The target is the peptide maturation system acyl carrier-related protein from Ruminiclostridium, and the binder is an antibody Fv with a heavy chain (HC) and a light chain (LC), each numbered sequentially from its first residue.

Target sequence: MEREEVVKKLINMFNDMFNKKIDNTMSDEHYFSNKLGISPRELVYYFLEVETQYGVRIPEKCIADGSFCTINKTADILLSLN

Starting antibody, which is the first parent sequence: VH: QVQLQESGPGLVAPSQSLSITCTVSGFSRTYNLINWVRQPPGKGLEWLGMILPYGLAYYNSALKSRLSISKDNSKSQVFLKMNSLHTDDTARYYCARDLRGSMDYWGQGTTLTVSS VL: DIVLTQSPASLSASVGETVTITCRASGNIENVLAWYQQKQGKSPQLLVYSASNLADGVPSRFSGSGSGTQYSLKINSLQPEDFGSYYCQHGSGNWDTFGGGTKLEIK

Co-folded model of the target and the binder:
């Protein structure tokens, strides 16, 4: 997987799922920030959709420990999985 | 294939505590969003709370002081606990899977009667 | 918190008639609204999600519509199996809520 393609796909998924128009300048913004503006429940929905689209299992602790917190951090997690 | 099944004590005295278990099966993964909903006889549906995959729970604010929702992923079980029971807590209790704000799979429900 | 006001509370109709049940939200719920059917003694069953999408296996005589704060469930050409109770529901953030229900009875 190439990182730039992962980030692009993650942004497209976020925008489609939450009817937003974020771009890669916001890839370091926290999901709960004013700019991205989603709730913990919505983050769970996004987490599950990312797993589905990539066919992977992401450890649940990634949400609990704050690792699943930005588009860029999510990309880091996906690139570290096999 | 997806199934949810509630089990509980059936009959409980006032002031006691309730524990109802929701056993889930047929899901492709251990983490699901699970709601608890009750229905008193002849009445409408009342949402009690939900548990997110990693254990964060939300509760109906009117009941929050008496409710606790937890889970055991190793057994594919979700637990509803309610303290200080009243006769008004007599109802059928359901668990249901949340999918993006809707409840797409429901258990059959288990009836709780609170009576002396 | 969002409050759902469902109307009418009860409705009598004959087989073959068309009926409409409404659900009004106290605030904009952006089409995050579901409809459930509950037959007596049974668990609720999902009919409609996201305001207008039919759940799998639901007959096409059911349809959901609406936006913002106003939503409707329409049942065309009522069948004997359609009698029962209907509930709208909204779930977002840390909160879920149901409408008060509509009991649909045979005339």
């Amino acid at each position: 997987m190439e990182r730039e393609e992962v980030v692009k796909k993650l942004i497209n998924m976020f925008n489609d799922m939450f009817n937003k128009k974020i771009d890669n300048t916001m890839s370091d913004e926290h999901y709960f920030s004013n700019k991205l503006g989603i709730s913990p429940r919505e983050l769970v929905y996004y987490f599950l959709e990312v797993e589905t689209q990539y066919g992977v299992r992401i450890p649940e602790k990634c949400i609990a420990d704050g690792s699943f917190c930005t588009i860029n951090k999510t990309a880091d997690i996906l690139l570290s999985l096999n | 294939q997806v199934q949810l099944q509630e089990s509980g004590p059936g009959l409980v005295a006032p002031s006691q505590s309730l524990s109802i278990t929701c056993t889930v099966s047929g899901f492709s993964r251990t983490y699901n969003l699970i709601n608890w909903v009750r229905q008193p006889p002849g009445k409408g549906l009342e949402w009690l709370g939900m548990i997110l995959p990693y254990g964060l729970a939300y509760y109906n604010s009117a009941l929050k002081s008496r409710l606790s929702i937890s889970k055991d992923n190793s057994k594919s079980q979700v637990f509803l606990k309610m303290n200080s029971l009243h006769t008004d807590d007599t109802a059928r209790y359901y668990c249901a899977r949340d999918l993006r704000g809707s409840m797409d799979y429901w258990g059959q429900g288990t009836t709780l009667t609170v009576s002396s | 918190d969002i409050v759902l006001t469902q109307s009418p509370a009860s409705l009598s109709a004959s087989v073959g008639e068309t009926v409409t049940i409404t659900c009004r939200a106290s605030g904009n719920i952006e089409n995050v609204l579901a409809w459930y059917q509950q037959k007596q003694g049974k668990s609720p069953q999902l009919l409609v999600y996201s305001a207008s999408n039919l759940a799998d296996g639901v007959p096409s005589r059911f349809s959901g519509s609406g936006s913002g704060t106003q939503y409707s469930l329409k049942i065309n050409s009522l069948q004997p199996e359609d009698f029962g109770s209907y509930y709208c529901q909204h779930g977002s953030g840390n909160w879920d809520t149901f409408g008060g229900g509509t009991k649909l009875e045979i005339k």

Nothing here has been measured in a laboratory: the structures are computed, and each effect is called from how well a structure prediction model rates the interface.

Q: The first variant carries two substitutions, HC R29G/Y54V. In the parent sequence, HC Arg29 in CDR-H1 packs against target Arg57, while HC Tyr54 in CDR-H2 packs against target Val44 and Ile63. Real talk, is R29G/Y54V bad news for binding?

A: Yes, predicted binding suffers, and the parent sequence stays as it was. HC Gly29 has only a faint contact with target Glu60. HC Val54 still finds greasy neighbors, target Ile63 and Ala64, but loses Val44. The backbone hydrogen bond from HC Ser28 to target Arg57 also disappears. Both new side chains are smaller, which probably leaves less contact, but the pair can't be split into separate effects.

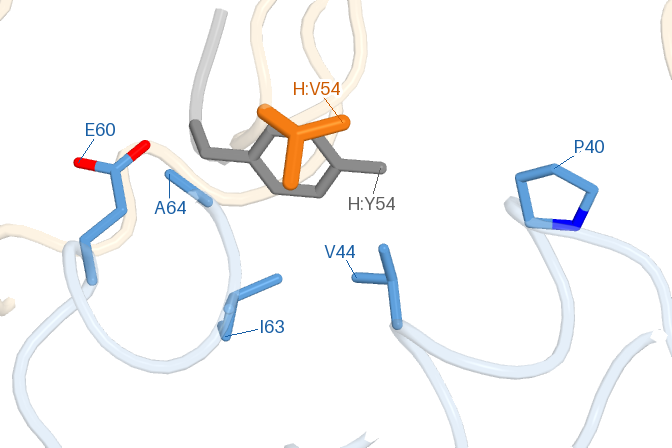
Close-up of HC Y54V, with the old side chain in gray, the new one in orange and target residues in blue, including Val44, Ile63 and Ala64. Throughout, dashed lines are the polar contacts of just the one model drawn; the text follows the consensus of the predictions, so the two can differ.

Q: LC Gly93 sits in CDR-L3, where its backbone hydrogen bonds to target Arg41. If the binder carried LC G93R, would its binding to the target get stronger?

A: No, binding is predicted to stay about the same, so Gly93 is kept. The new arginine is far from idle. Its side chain hydrogen bonds to the backbone of target Gly37, packs against Ser39 and forms a salt bridge with Glu42. The backbone bond to target Arg41 is lost, however, and the gains and the loss may roughly cancel.

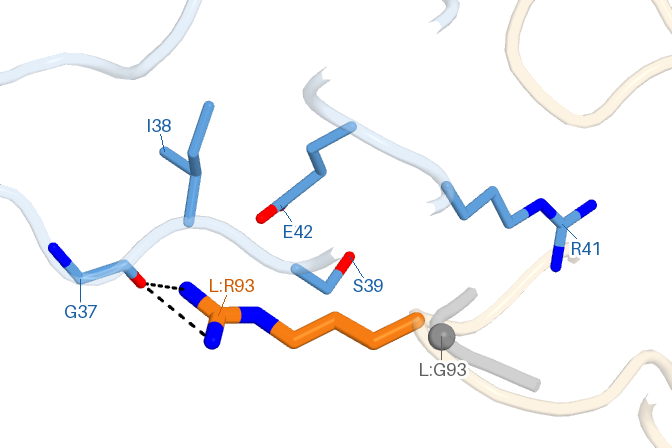
Close-up of LC G93R beside target Gly37, Ser39, Arg41 and Glu42.

Q: HC Tyr31, in CDR-H1, packs against target Phe47, Leu48 and Glu60. How would HC Y31F, which removes only the hydroxyl group, change the binder's engagement with the target?

A: It strengthens engagement, according to the prediction, and Phe31 joins the parent sequence. The phenylalanine keeps all three contacts and adds target Val44 and Ile63. A likely reason is that a purely nonpolar ring suits this largely greasy surface better than one carrying a polar hydroxyl.

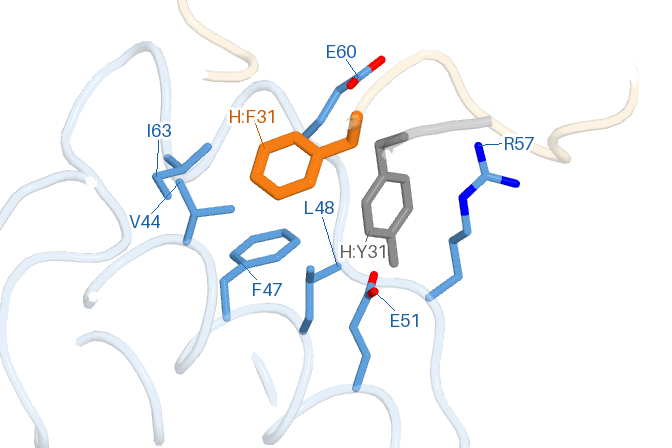
Close-up of HC Y31F, with target Val44, Phe47, Leu48, Glu60 and Ile63 among the residues drawn.

Q: HC Gly101, in CDR-H3, has no side chain to offer, but its backbone hydrogen bonds to target Tyr45. Real talk, is HC G101Y bad news for binding?

A: No, good news: predicted binding rises, and Tyr101 is carried forward alongside Phe31. The tyrosine packs against target Arg41, Glu42 and Tyr45, and its side chain hydrogen bonds to Glu42, while the backbone bond to Tyr45 survives. Nearby, HC Leu33 trades its packing on Val44 and Tyr45 for Arg41, and HC Leu56 lets go of Pro40. The new aromatic, partly polar side chain probably more than repays those losses.

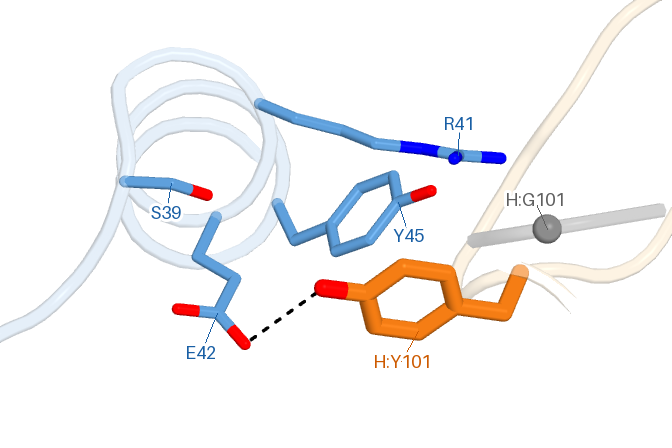
Close-up of HC G101Y with target Ser39, Arg41, Glu42 and Tyr45.

Q: Return to LC Gly93. In the updated parent sequence it makes only light contact with target Ser39 and Arg41. If the binder carried LC G93S, would its binding to the target get stronger?

A: No, the prediction has binding staying about the same, and the glycine remains. LC Ser93 touches the same two target residues just as lightly. The substitution adds one small polar side chain without any clear new interaction, which fits the lack of change.

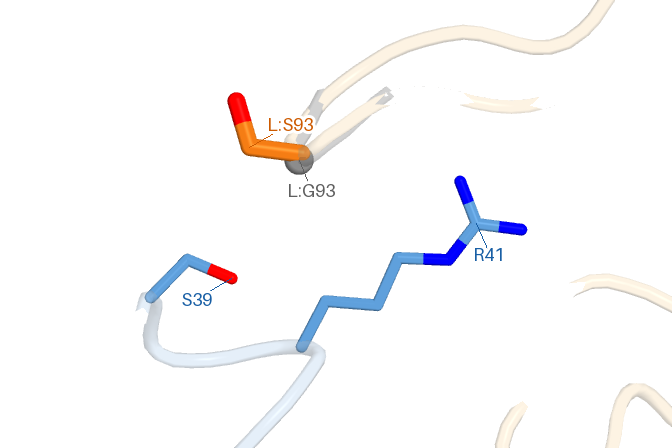
Close-up of LC G93S near target Ser39 and Arg41.

Q: LC Asp96, also in CDR-L3, forms a salt bridge with target Arg41. How would LC D96N, which removes the negative charge but keeps a similar size, change the binder's engagement with the target?

A: It leaves predicted engagement about unchanged, so Asp96 stays. LC Asn96 replaces the salt bridge with a hydrogen bond to the same arginine. Perhaps a polar partner for Arg41 is enough at this position, with full charge adding little that the prediction can register.

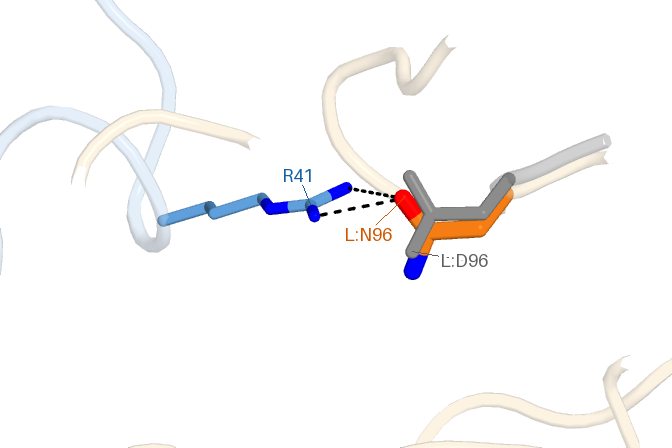
Close-up of LC D96N facing target Arg41.

Q: LC Gly91 lies in CDR-L3 and only grazes target Arg41. Real talk, is LC G91W, the swap of the smallest residue for the largest, bad news for binding?

A: Yes, predicted binding suffers badly, and Gly91 is retained. Taken alone, the tryptophan looks busy, packing against target Arg41, Glu42 and Tyr45. But HC Tyr101 loses its packing on Arg41 and Glu42 and its hydrogen bond to Glu42, bonding instead to the backbone of Met17. HC Asp98 also gains packing on Tyr45. The bulky ring probably displaces Tyr101 from space it was already using well.

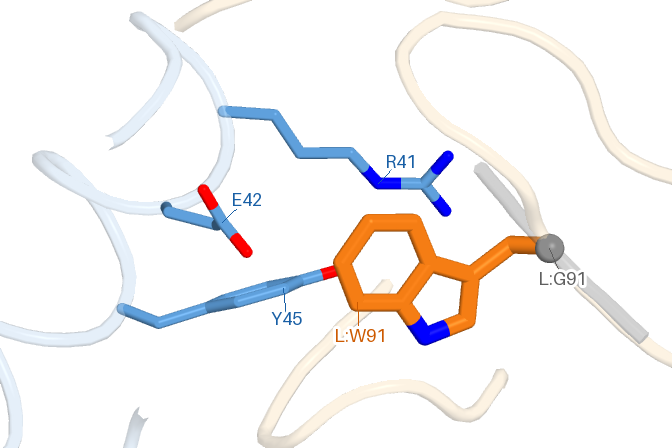
Close-up of LC G91W with target Arg41, Glu42 and Tyr45.

Q: HC Phe31 now packs against target Val44, Phe47, Leu48, Glu60 and Ile63. If the binder carried HC F31K, would its binding to the target get stronger?

A: No, it is predicted to weaken instead, and Phe31 holds its place. HC Lys31 gains a salt bridge with target Glu51 and still packs on Phe47 and Leu48, but contact with Val44, Glu60 and Ile63 goes. Elsewhere, HC Lys71 pairs with Glu60, HC Pro53 packs on Glu60 and HC Tyr54 packs on Ala64, while HC Arg29 no longer sits near the like charge of Arg57. Even with these gains the variant falls short, probably because a charged chain is a poor match for a mostly nonpolar patch.

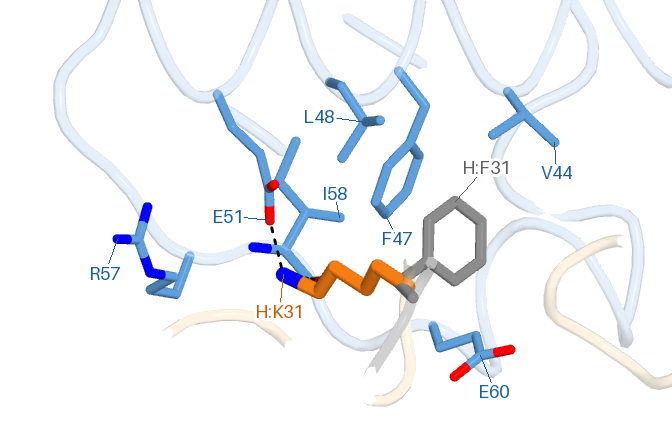
Close-up of HC F31K, with target Phe47, Leu48, Glu51 and Glu60 among the residues drawn.

Q: LC Trp95 sits in CDR-L3, and its recorded contact is a backbone hydrogen bond to target Arg41. How would LC W95S, which strips away a large aromatic side chain, change the binder's engagement with the target?

A: It leaves engagement about the same in the prediction, and the tryptophan is not replaced. LC Ser95 makes the same backbone hydrogen bond to Arg41. Since that bond doesn't depend on the side chain, losing the big ring plausibly costs little at the interface.

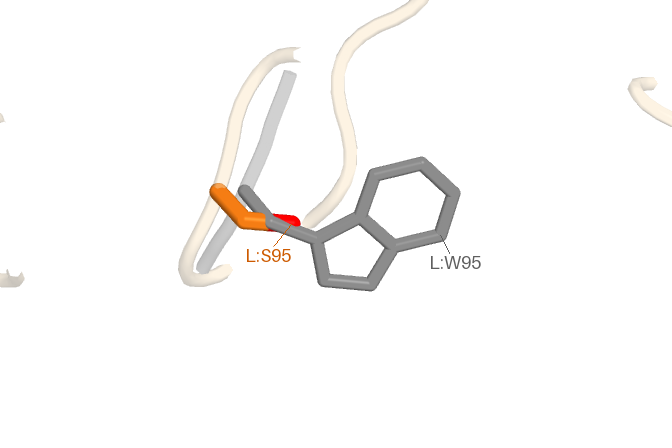
Close-up of LC W95S, where no target residue is close enough to be drawn.

Q: HC Arg100, in CDR-H3, forms a salt bridge with target Glu49 in the current parent sequence. Real talk, is HC R100N bad news for binding?

A: No, it's neutral news: predicted binding barely moves, and Arg100 is kept. HC Asn100 is shorter and uncharged, so the salt bridge is gone, leaving slight contact with target Met17 and Tyr45. The prediction seems to place little weight on that charged pair.

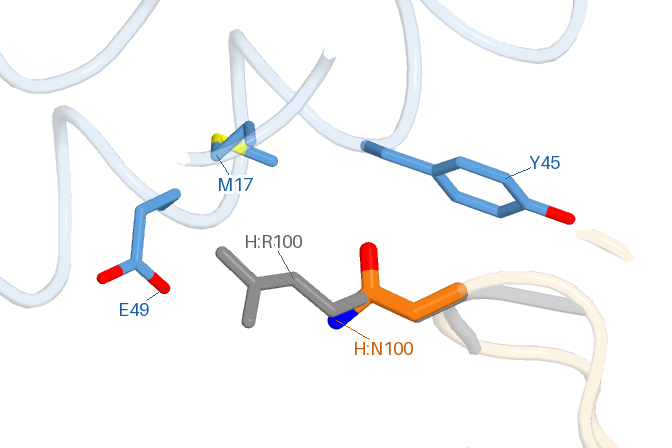
Close-up of HC R100N with target Met17, Tyr45 and Glu49.

Q: The same HC Arg100, with the same salt bridge to target Glu49, can be given a longer neutral replacement. If the binder carried HC R100Q, would its binding to the target get stronger?

A: No, binding is again predicted to stay about the same, and the parent sequence is unchanged. HC Gln100 packs against target Tyr45, and HC Leu56 regains packing on Pro40, but the salt bridge is lost. With two neutral residues giving the same result, the positive charge here looks dispensable.

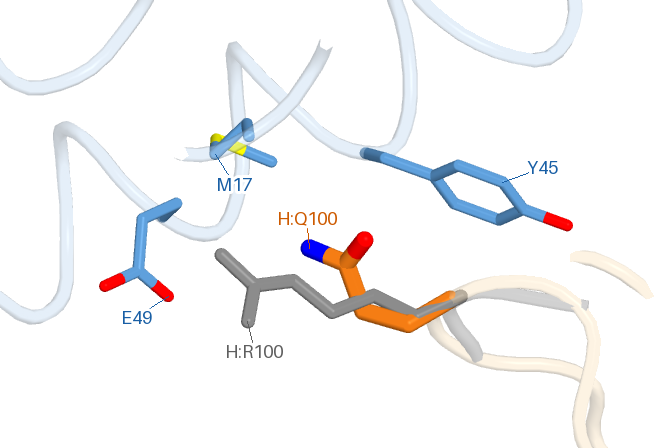
Close-up of HC R100Q with target Met17, Tyr45 and Glu49.

Q: HC Tyr54, in CDR-H2, packs against target Ile63. How would HC Y54K change the binder's engagement with the target?

A: It weakens engagement, and by a large margin in the prediction, so Tyr54 stays. The model no longer settles on a trustworthy placement for the complex, which means no new contacts can be read for HC Lys54. Replacing an aromatic side chain with a charged one beside a nonpolar isoleucine is a plausible cause.

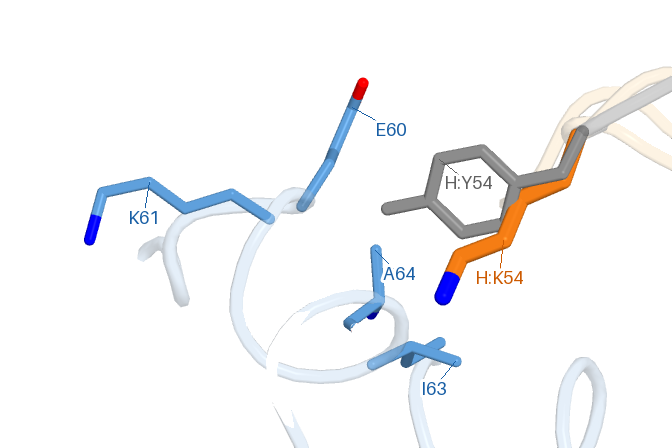
Close-up of HC Y54K, with the variant laid onto the earlier design's pose, near target Glu60, Lys61, Ile63 and Ala64.

Q: HC Arg29, in CDR-H1, forms a salt bridge with target Glu51, though it also lies close to the like charge of target Arg57. Real talk, is HC R29Y bad news for binding?

A: Yes, binding suffers in the prediction, and Arg29 remains. HC Tyr29 has no lasting contact with the target. Tyrosine can't replace the positive charge that pairs with Glu51, and that loss probably outweighs any relief from moving a charge away from Arg57.

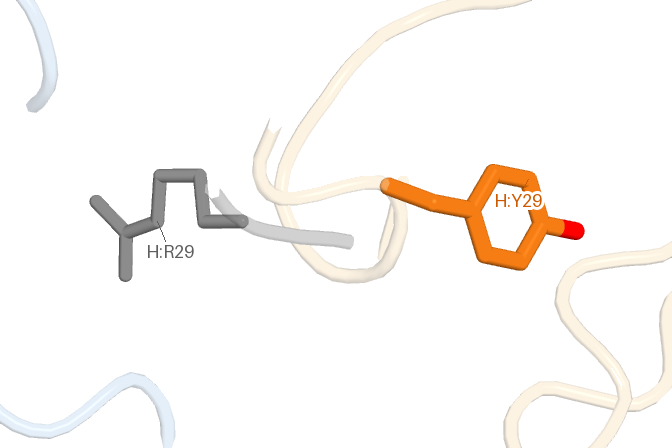
Close-up of HC R29Y, with the old binder laid onto the new pose and no target residue close enough to be drawn.

Q: The next variant pairs two substitutions, HC T30N/L99F. HC Thr30, in CDR-H1, brushes target Glu60, and HC Leu99, in CDR-H3, lightly touches target Tyr45 and Leu48. If the binder carried both, would its binding to the target get stronger?

A: Yes, it is predicted to get stronger, and both Asn30 and Phe99 enter the parent sequence. Oddly, each new residue touches the same target residues as lightly as before. HC Tyr54 gains packing on Ala64 and HC Leu56 on Pro40, while HC Ser28 loses its backbone hydrogen bond to Arg57. These contacts don't clearly explain the gain, and neither substitution can claim it alone.

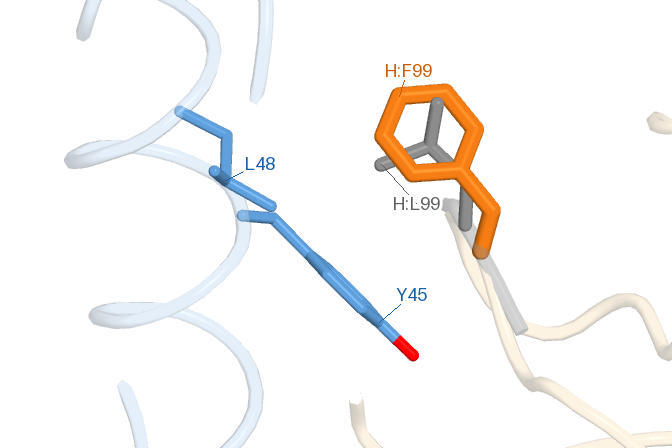
Close-up of HC L99F beside target Tyr45 and Leu48.

Q: Consider HC R29H/F31I, two substitutions in CDR-H1. HC Arg29 now forms salt bridges with target Glu51 and Glu60 and packs on Arg57 and Glu60, despite the like charge of Arg57. HC Phe31 packs on Phe47, Leu48, Glu60 and Ile63. How would the pair change the binder's engagement with the target?

A: It weakens engagement, the prediction says, so neither is adopted. HC His29 packs on target Leu48 and hydrogen bonds to Glu51, but both salt bridges are gone. HC Ile31 loses Ile63, and HC Leu52 loses its packing on Arg41. Weaker charge pairing and a smaller nonpolar side chain could each contribute; this variant can't say how much.

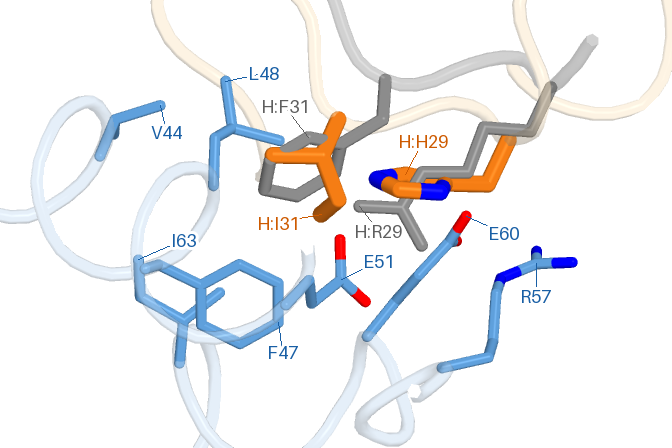
Close-up of HC R29H/F31I, with target Leu48, Glu51, Glu60 and Ile63 among the residues drawn.

Q: Now HC F31I is combined with HC L33I. HC Phe31 has the contacts just described, and HC Leu33, also in CDR-H1, lightly touches target Arg41 and Tyr45. Real talk, is F31I/L33I bad news for binding?

A: Yes, predicted binding suffers, and the parent sequence keeps both original residues. HC Ile33 actually packs more firmly, on target Arg41 and Val44. HC Asn30 adds a backbone hydrogen bond to Glu60, and HC Asp98 packs on Tyr45. HC Ile31 again lacks Ile63. The added contacts evidently don't rescue the variant, though the two substitutions remain entangled.

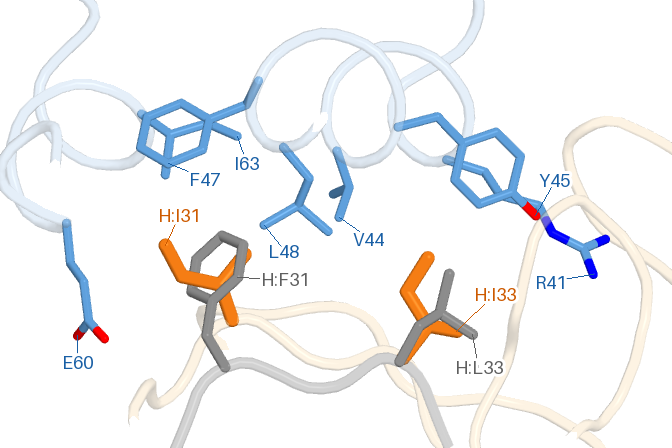
Close-up of HC F31I/L33I, with target Arg41, Val44, Phe47, Leu48 and Ile63 among the residues drawn.

Q: HC F31I can also be tried alone, against the same Phe31 contacts with target Phe47, Leu48, Glu60 and Ile63. If the binder carried only this substitution, would its binding to the target get stronger?

A: No, it is predicted to weaken instead, and Phe31 stays. HC Ile31 keeps Phe47, Leu48 and Glu60 but loses Ile63, while HC Ser28 regains its backbone hydrogen bond to Arg57. Isoleucine is nonpolar too, so greasiness alone seems insufficient; the larger aromatic ring probably matters. This variant shows that F31I is enough to cause a decline by itself, leaving the shares of R29H and L33I unknown.

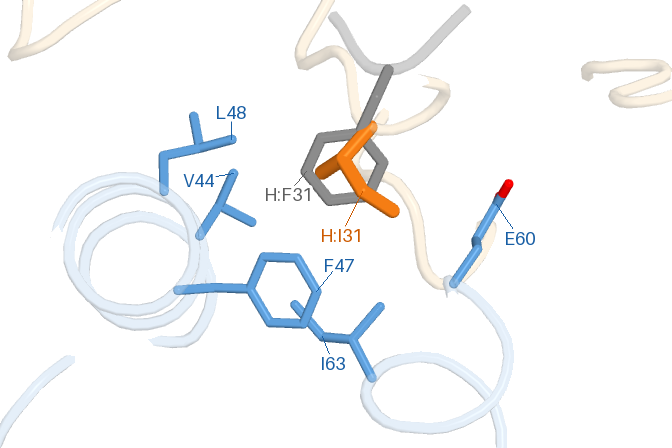
Close-up of HC F31I with target Val44, Phe47, Leu48, Glu60 and Ile63.

Q: LC D96N can be asked again, now that the heavy chain has changed. LC Asp96 still forms its salt bridge with target Arg41. How would the substitution change the binder's engagement with the target?

A: It leaves engagement about unchanged in the prediction, as it did in the earlier parent sequence, and Asp96 is kept. LC Asn96 once more swaps the salt bridge for a hydrogen bond to Arg41. The repeat supports the idea that a neutral polar side chain can serve here.

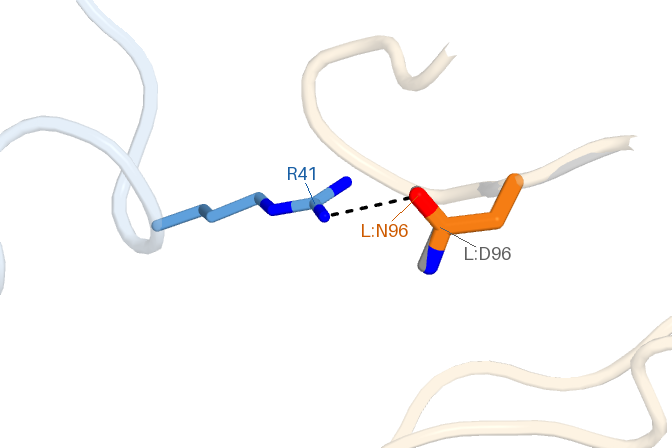
Close-up of LC D96N facing target Arg41.

The best design overall is therefore the parent sequence carrying HC T30N, Y31F, L99F and G101Y, with the light chain unaltered. It is predicted to bind far better than the starting antibody.

Final sequence: VH: QVQLQESGPGLVAPSQSLSITCTVSGFSRNFNLINWVRQPPGKGLEWLGMILPYGLAYYNSALKSRLSISKDNSKSQVFLKMNSLHTDDTARYYCARDFRYSMDYWGQGTTLTVSS VL: DIVLTQSPASLSASVGETVTITCRASGNIENVLAWYQQKQGKSPQLLVYSASNLADGVPSRFSGSGSGTQYSLKINSLQPEDFGSYYCQHGSGNWDTFGGGTKLEIK

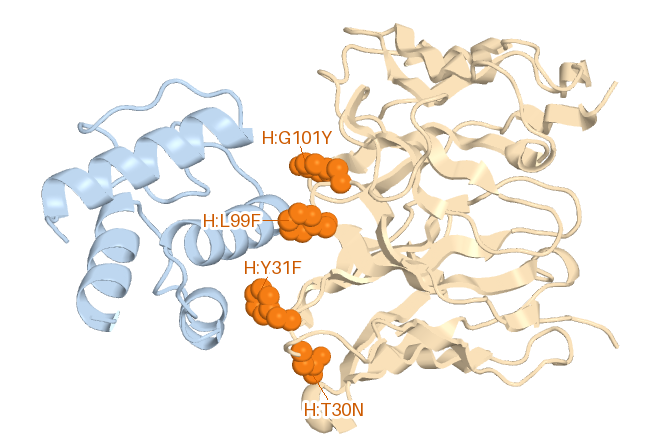
The whole final complex, with the target in pale blue, the binder in pale orange and the side chains that differ from the start shown as orange spheres.

Q: What does this target want from a binder?

A: The predictions favor an aromatic, nonpolar side chain at HC 31, against target Phe47, Leu48 and Ile63: phenylalanine beats tyrosine, isoleucine and lysine. At HC 101 they favor tyrosine over glycine, since it can both pack on and hydrogen bond to the target around Arg41, Glu42 and Tyr45. HC Tyr54 is worth keeping beside Ile63, and lysine there is best avoided. HC Arg29 also merits keeping near Glu51 and Glu60, as tyrosine does worse; glycine and histidine were tried only in pairs, so their own effects are unclear. LC 91 should stay small, because tryptophan disturbs HC Tyr101.

Other positions are more forgiving. LC 93 accepts arginine or serine, LC 95 accepts serine, LC 96 accepts asparagine and HC 100 accepts asparagine or glutamine, all with little predicted change. HC Asn30 and Phe99 are favored as a pair, with their separate worth unknown. The broader lesson is that a new contact helps only if it doesn't cost a better one.